The target is a DUF4145 domain-containing protein from Nocardiaceae.

Target sequence: MASALGGFSRARAAARPEAKRRIEKQSSETWMKNQVRRLAERFLSASFPALPCPICSDGTLSVDKDAIKEHACRAWKEDNDYPHVEPWGIFSGYLMCNNTSCGDVVAVSGYFHVDDVYGGPYDAPTSGTYYLVRTLFPPVEVVEVPDDAPSSVRETLTRAAAVCWQDPSAGVTLLRQAIERLMDAHGIPDTRPNGRRGYRSLHDRLEDFEASHSDAAELLEAAKWVGNEGAHPGELKASDFIDSAELVEVALGLLYAKDTTAVRARAQRIKDAKGLVP

Starting minibinder: SELEDRVYEANQGAPNVIQHGEPETAAEAAALMDEVDSILRGPMTPENRERLESALDQLEAIVEANQ

Backbone model:
């Protein structure tokens, strides 16, 4: 009686701890992605995002408050209302990896300003220090790149991550260049055979790519268009870059990850949320 | 402020638990840190201050238990 049901129960019981661990692992990875997304807008200095270490991949960068310097800018100091105007300027310092076998550092800089922490009720603090990160060196990973992905794609995405916090438009341009390098690696021509037309558009290259990799091509096409929606190049925000980068990351997972089960589920949720047709 | 110091200390301790703790504990710590961030992005009403303090109480307990 118990052997057949015990077999299913035992296999399901063994898979249940693994499935639960996988779900909880995905929750921790989602938390880390949300920390990187927090860099797109100002954040309280006391709540500095916990960022993935670009050196060891296992560690988390944390702030040492003694390693951060705030320097009020000269324009604030020369304001006629100097003692009555909330300070603003730049901050710089370093973040340190919490992995004891790594312990490496990332240089960070950006803007700070003091503003109300809000609000409104009695006994609450009425001001706090906000940071806007502009540079991280070496750059923190924004697009997770599978090990088997082409080095030219990885290198271009590293450049995008380095610039995106200061110049989201330049970041989006580099994301498109990474897609071009991806098409190169898959042998999708960037020129027409007759030579008279010059270069093919990324749209045309992705249409060719769709014949063999329809789900990835659809995501990459969507990534290409995110930067164009409703904005001139100078009006792109870092959140626009991150949204486009997520689509690239999922596409790379479909193409190069060893196990695509979670990646396909994530791709389907994105398609459903954005109205994309498979 | 005192709440800022508590938030800072949670940000120092919670990431290790999230990365290396038991899966259920890590997920709980991650959810609490997300709640702290969500509260800090909005208005600091008396209700939200109480929620923040409760989340910090729980985070501090988790971090201490997993040192």
């Amino acid at each position: 009686m118990a052997s057949a049901l015990g077999g299913f129960s035992r296999a399901r019981a063994a898979a249940r701890p693994e499935a639960k661990r996988r779900i909880e692992k995905q929750s921790s990875e989602t938390w880390m992605k949300n920390q990187v997304r927090r860099l797109a807008e100002r954040f309280l200095s006391a709540s500095f995002p916990a960022l993935p270490c670009p050196i060891c991949s296992d560690g988390t960068l944390s702030v040492d408050k003694d390693a951060i310097k705030e320097h009020a800018c000269r324009a604030w100091k020369e304001d006629n209302d100097y003692p009555h105007v909330e300070p603003w300027g730049i901050f710089s310092g370093y973040l340190m990896c919490n992995n004891t076998s790594c312990g490496d550092v990332v240089a960070v800089s950006g803007y700070f300003h003091v503003d109300d922490v809000y609000g409104g009720p009695y006994d609450a603090p009425t001001s706090g220090t906000y940071y806007l990160v502009r540079t991280l060196f070496p750059p923190v990973e924004v697009v997770e790149v599978p090990d088997d992905a082409p080095s030219s794609v990885r290198e271009t995405l590293t450049r995008a991550a380095a610039v995106c916090w200061q110049d989201p438009s330049a970041g989006v341009t580099l994301l498109r260049q990474a897609i071009e390098r991806l098409m190169d690696a898959h042998g999708i021509p960037d020129t027409r055979p007759n030579g008279r037309r010059g270069y093919r558009s990324l749209h045309d290259r992705l249409e060719d790519f769709e014949a063999s990799h329809s789900d990835a091509a659809e995501l990459l096409e969507a990534a290409k268009w995110v930067g164009n929606e409703g904005a001139h190049p100078g009006e792109l925000k870092a959140s626009d870059f991150i949204d486009s980068a997520e689509l690239v990351e999922v596409a790379l997972g479909l193409l190069y990850a060893k196990d695509t089960t979670a990646v396909r589920a994530r791709a389907q949720r994105i398609k459903d949320a954005k109205g994309l047709v498979p | 402020s005192e709440l800022e110091d508590r938030v800072y200390e949670a940000n120092q301790g919670a990431p290790n638990v999230i990365q290396h703790g038991e899966p259920e504990t890590a997920a709980e710590a991650a959810a609490l840190m997300d709640e702290v961030d969500s509260i800090l992005r909005g208005p600091m009403t008396p209700e939200n201050r109480e929620r923040l303090e409760s989340a910090l109480d729980q985070l501090e307990a988790i971090v201490e238990a997993n040192q």

Every structure and binding effect here is a computer prediction, not a measurement.

Q: Binder Y8 rests against target K65 and hydrogen-bonds to its backbone, while binder R41 forms a salt bridge with target E41 but sits near the like-charged R38. Is it correct to say that Y8→F/R41→K outperforms the starting design?

A: Incorrect; predicted performance is on par, so neither mutation is kept. F8 lies against target A46, V63 and K65, and K41 only grazes target Y118. The ring's nonpolar contacts may offset the lost polar ones.

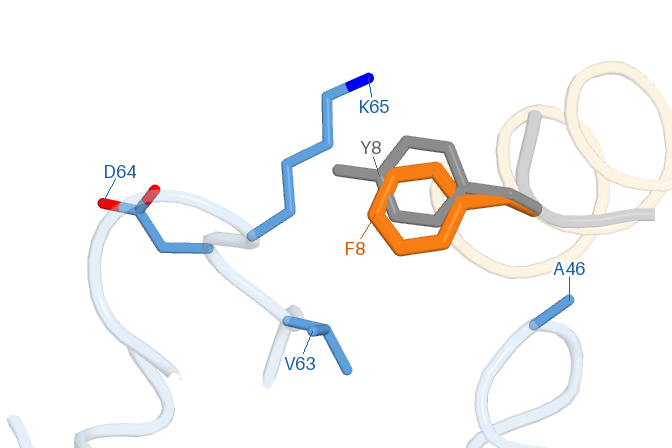
Y8→F near target A46, V63, D64 and K65, with the old side chain gray, the new one orange and target residues blue. These views use one predicted model apiece and draw its polar contacts as dashes; some don't hold up in repeat predictions, and the text doesn't count them.

Q: Binder V7 touches target A46 and S47, while binder N11 touches S47 and hydrogen-bonds to the A46 backbone. Does the binder bind better with V7→I/N11→G?

A: Yes, predicted binding is better, and this becomes the parent sequence. I7 keeps valine's partners, while G11 makes no lasting contact. The larger isoleucine may fit that patch more snugly, though the trial cannot separate the two mutations.

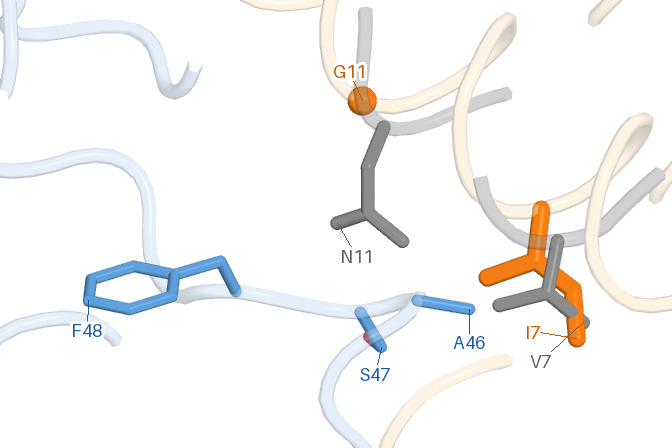
V7→I/N11→G beside target A46, S47 and F48.

Q: Neither G11 nor A29 of the binder keeps in contact with the target. Tell me whether G11→N/A29→V gains or loses affinity.

A: Neither; predicted affinity is about unchanged, and the parent stays. N11 touches target S47 again and V29 makes no lasting contact. Binder M44 loses a backbone hydrogen bond to target Y118, which may cancel any gain.

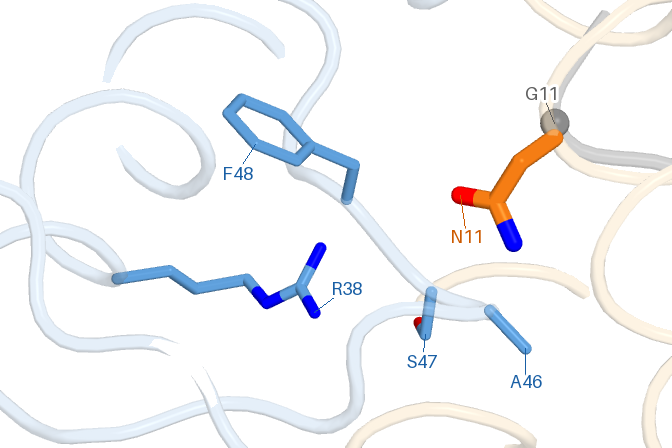
G11→N near target R38, A46, S47 and F48.

Q: Binder D37 hydrogen-bonds to target Q35 and forms a salt bridge with R38, while binder G11 and L59 have no stable partners on the target. Is it correct to say that G11→N/D37→Y/L59→A outperforms the parent sequence?

A: Correct; it is predicted to do better, and all three mutations carry forward. Y37 spreads across target W31, Q35, R38 and S47, N11 hydrogen-bonds to the target's F48 backbone, and A59 stays out of contact. A broad aromatic ring may suit this surface better than a small acid, although no mutation can claim the gain alone.

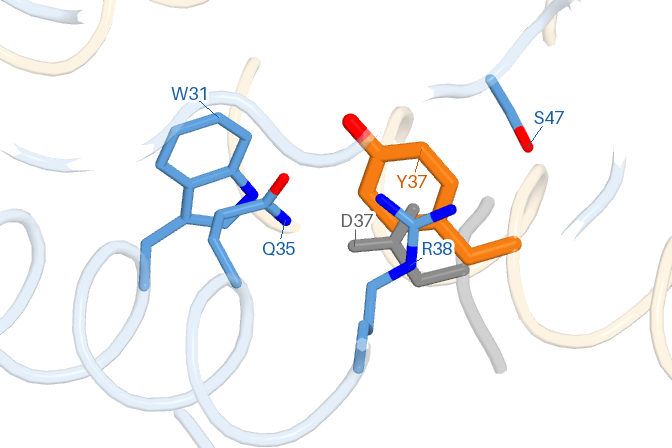
D37→Y among target W31, Q35, R38 and S47.

Q: Binder M33 brushes target W31, binder Y37 covers W31, Q35, R38 and S47, and binder L40 meets target L44. Does the binder bind better with M33→R/Y37→Q/L40→H?

A: No, predicted binding is far worse, and the parent stays. The variant cannot be placed reliably on the target. Making three largely nonpolar side chains more polar probably strips the second helix of its grip.

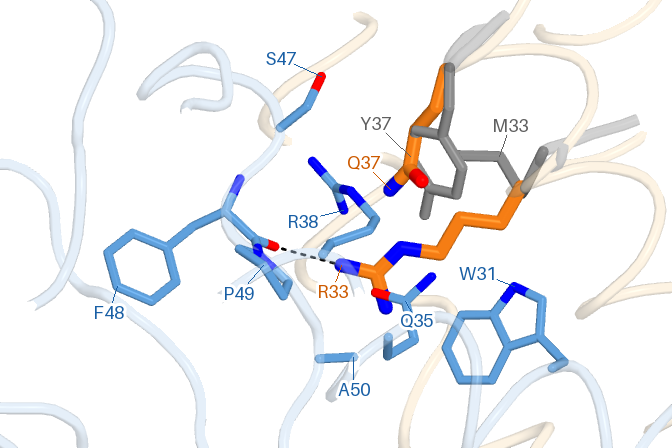
Y37→Q and M33→R near target W31, Q35, R38 and S47.

Q: Binder A31 has no regular target contact, and binder D34 hydrogen-bonds to target W31. Tell me whether A31→N/D34→H gains or loses affinity.

A: It loses a great deal of predicted affinity and is dropped. No convincing binding mode emerges. Histidine may be a poor substitute for the acid beside target W31, or asparagine, a weaker helix former than alanine, may unsettle the helix.

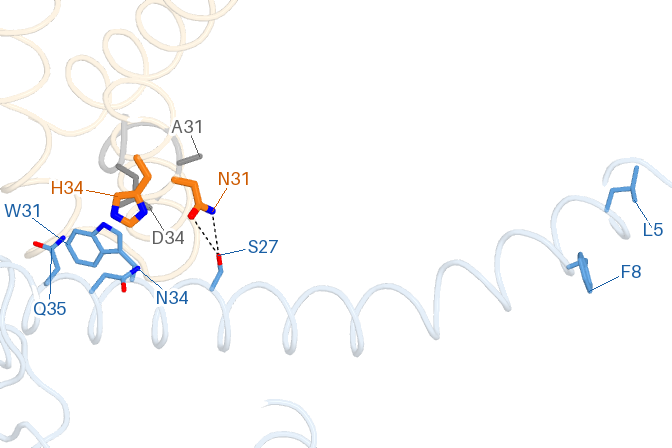
D34→H and A31→N near target S27, W31, N34 and Q35.

Q: Binder Y8 now touches target A46 and K65 and hydrogen-bonds to the V63 backbone, while binder D34 bonds to target W31. Is it correct to say that Y8→F/D34→E outperforms the parent sequence?

A: Incorrect; the two are on par in the prediction, so the parent stays. F8 again meets target A46, V63 and K65, suggesting that the hydroxyl is dispensable. E34 rests against target W31 and hydrogen-bonds to target N34, so the longer acid seems to find a substitute partner.

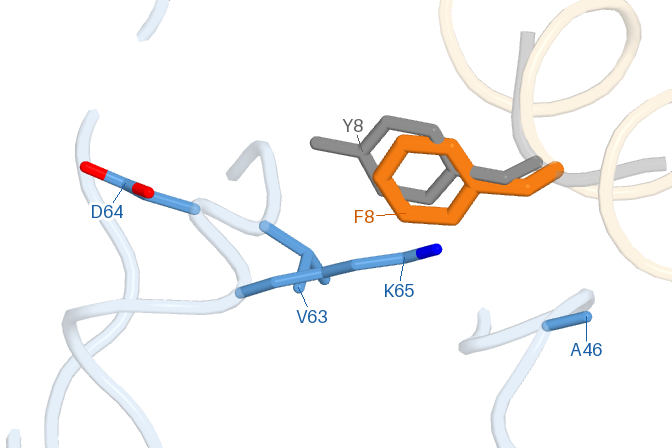
Y8→F beside target A46, V63, D64 and K65.

Q: Binder Y37 spans target W31, Q35, R38 and S47, while binder R49 has no steady partner there. Does the binder bind better with Y37→Q/R49→A?

A: No, it is predicted to bind worse and is set aside. Q37 reaches only target R38, and A49 makes no lasting contact. Losing the ring's broad coverage is the likeliest cause, though the mutation at 49 may contribute.

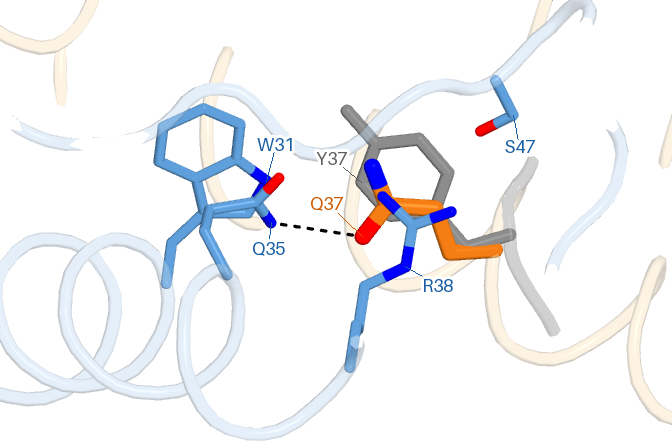
Y37→Q among target W31, Q35, R38 and S47.

Q: Binder N11 touches target S47 and bonds to the F48 backbone, while binder E24 and P46 only skim target S9 and D123, respectively. Tell me whether N11→E/E24→R/P46→E gains or loses affinity.

A: Predicted affinity falls sharply, and the parent stays. The model finds no trustworthy arrangement for the complex. Burying a charge against the target's backbone at binder position 11 could be costly, but the other two mutations may share the blame.

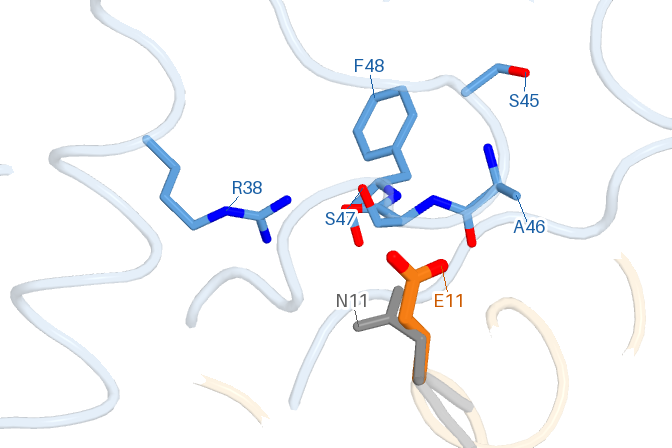
N11→E, with the variant overlaid on the parent's pose, near target R38, A46, S47 and F48.

Q: Binder Q19 lies against target M32, while binder G21 and S38 make no lasting target contact. Is it correct to say that Q19→M/G21→A/S38→E outperforms the parent sequence?

A: Correct; it is predicted to bind better and becomes the new parent. M19 touches target S28 as well as M32, a plausible fit for a flexible, nonpolar side chain. A21 and E38 stay out of contact but might help by steadying the binder's fold.

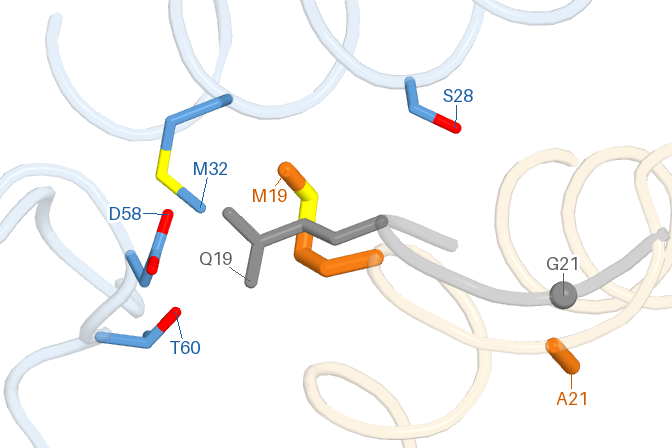
Q19→M and G21→A near target S28, M32, D58 and T60.

Q: Binder E4 grazes target A46, Y118, S127 and G128, binder E24 now forms a salt bridge with target K20, and binder L40 meets target L44. Does the binder bind better with E4→A/E24→H/L40→N?

A: No, modelled binding is far worse, so none is kept. A4 only brushes target A46, H24 target E24, and N40 target L44 and S47. Giving up both the salt bridge and the leucine pairing probably loosens the interface.

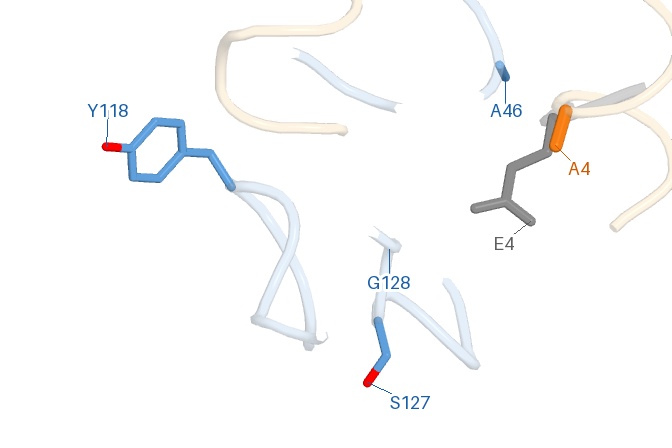
E4→A near target A46, Y118, S127 and G128.

Q: Binder Q12 hydrogen-bonds to the target's V63 backbone, binder P15 sits against target W31 and A50, and binder M19 touches target S28 and M32. Tell me whether Q12→M/P15→M/M19→Y gains or loses affinity.

A: It loses heavily in the prediction, and the parent stays. Its position on the target is left uncertain. Methionine cannot reproduce glutamine's hydrogen bond, and the bulkier residues at 15 and 19 may crowd the target surface.

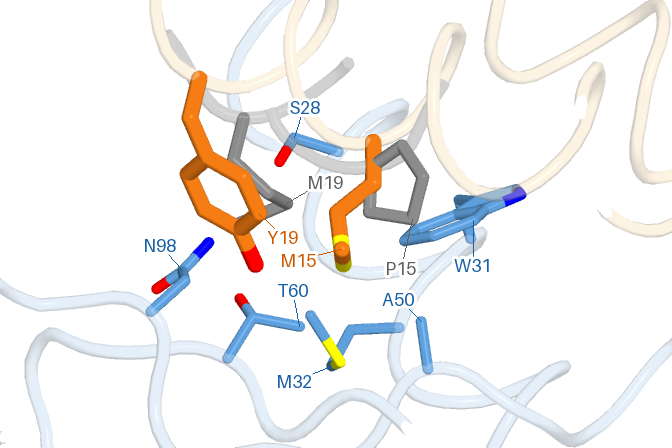
P15→M and M19→Y near target S28, W31, M32 and A50.

Q: Binder N11 contacts target S47 and the F48 backbone, and binder D34 hydrogen-bonds to target W31. Is it correct to say that N11→H/D34→T outperforms the parent sequence?

A: Incorrect; it is predicted to underperform badly and is discarded. H11 keeps asparagine's contacts, but T34 merely grazes target N34. The binder shifts, pulling its I7 off target A46 and S47 and breaking the bond from its Y8 to target V63. Either histidine's bulk or the missing acid could be responsible.

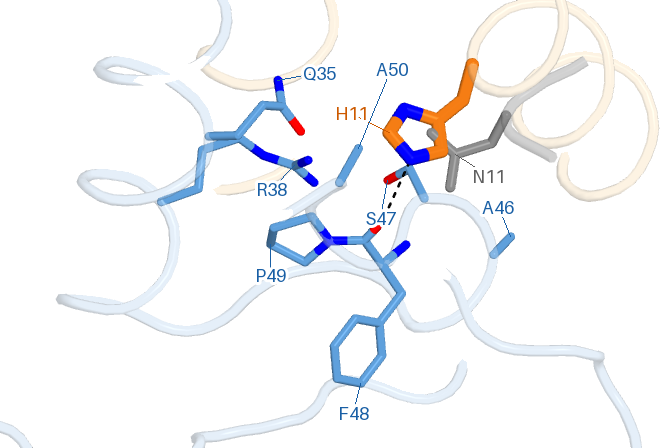
N11→H near target R38, A46, S47 and F48.

Q: Binder L3 touches target Y118, binder I18 touches target W31 and bonds through its backbone to S28, and binder D34 also bonds to W31. Does the binder bind better with L3→M/I18→L/D34→Q?

A: No, computed binding is far worse, and the parent stays. M3 keeps its contact, L18 keeps target W31 but loses the S28 bond, and Q34 turns to target N34. Binder Y37 also leaves target W31, so these modest swaps may together weaken the hold around that tryptophan.

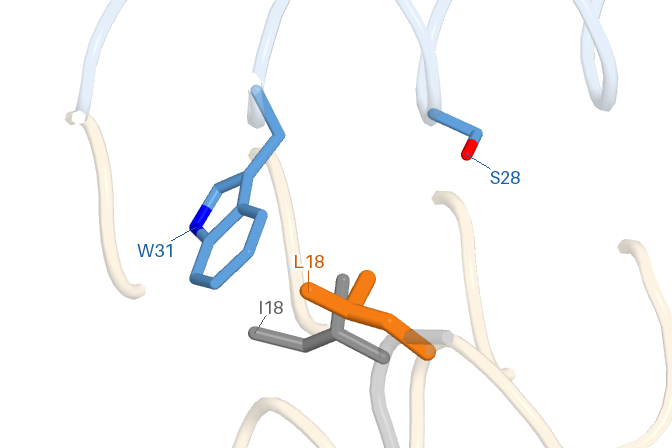
I18→L beside target S28 and W31.

The best design overall comes from the tenth trial. It carries V7→I/Q19→M/G21→A/D37→Y/S38→E/L59→A, with N11 restored, and is predicted to bind far better than the start.

Final sequence: SELEDRIYEANQGAPNVIMHAEPETAAEAAALMDEVYEILRGPMTPENRERLESALDQAEAIVEANQ

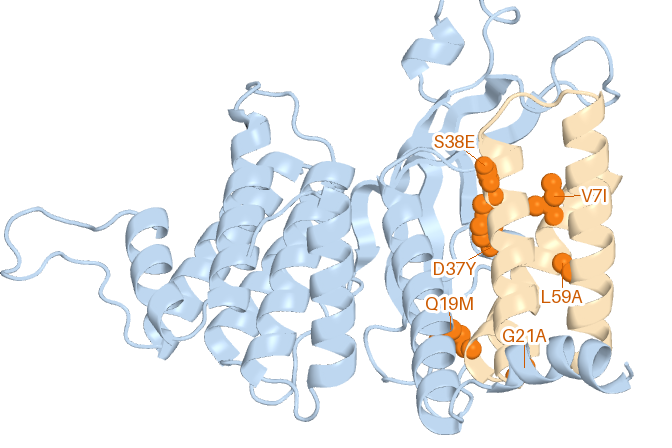
The final complex, with the target pale blue, the binder pale orange and side chains that differ from the start as orange spheres.

The predictions favor a binder that surrounds target W31, using P15, I18, A30 and a broad aromatic ring at 37 that also reaches target Q35, R38 and S47. They favor an acid at binder position 34, where aspartate and glutamate fare similarly. Nonpolar side chains suit the neighboring patches: binder I7 at target A46 and S47, M19 at target M32, and L40 at target L44. Binder position 8 takes tyrosine or phenylalanine.

Polar support comes from binder N11 and Q12, which bond to the target's backbone, and binder E24, which pairs with target K20, although glycine is also tolerated at 11. The choices to avoid are glutamine at 37, non-acidic residues at 34, polar residues at 40, and larger ones at 11 or 15. Each was tried only alongside other mutations, so these are leanings of the predictions rather than isolated effects.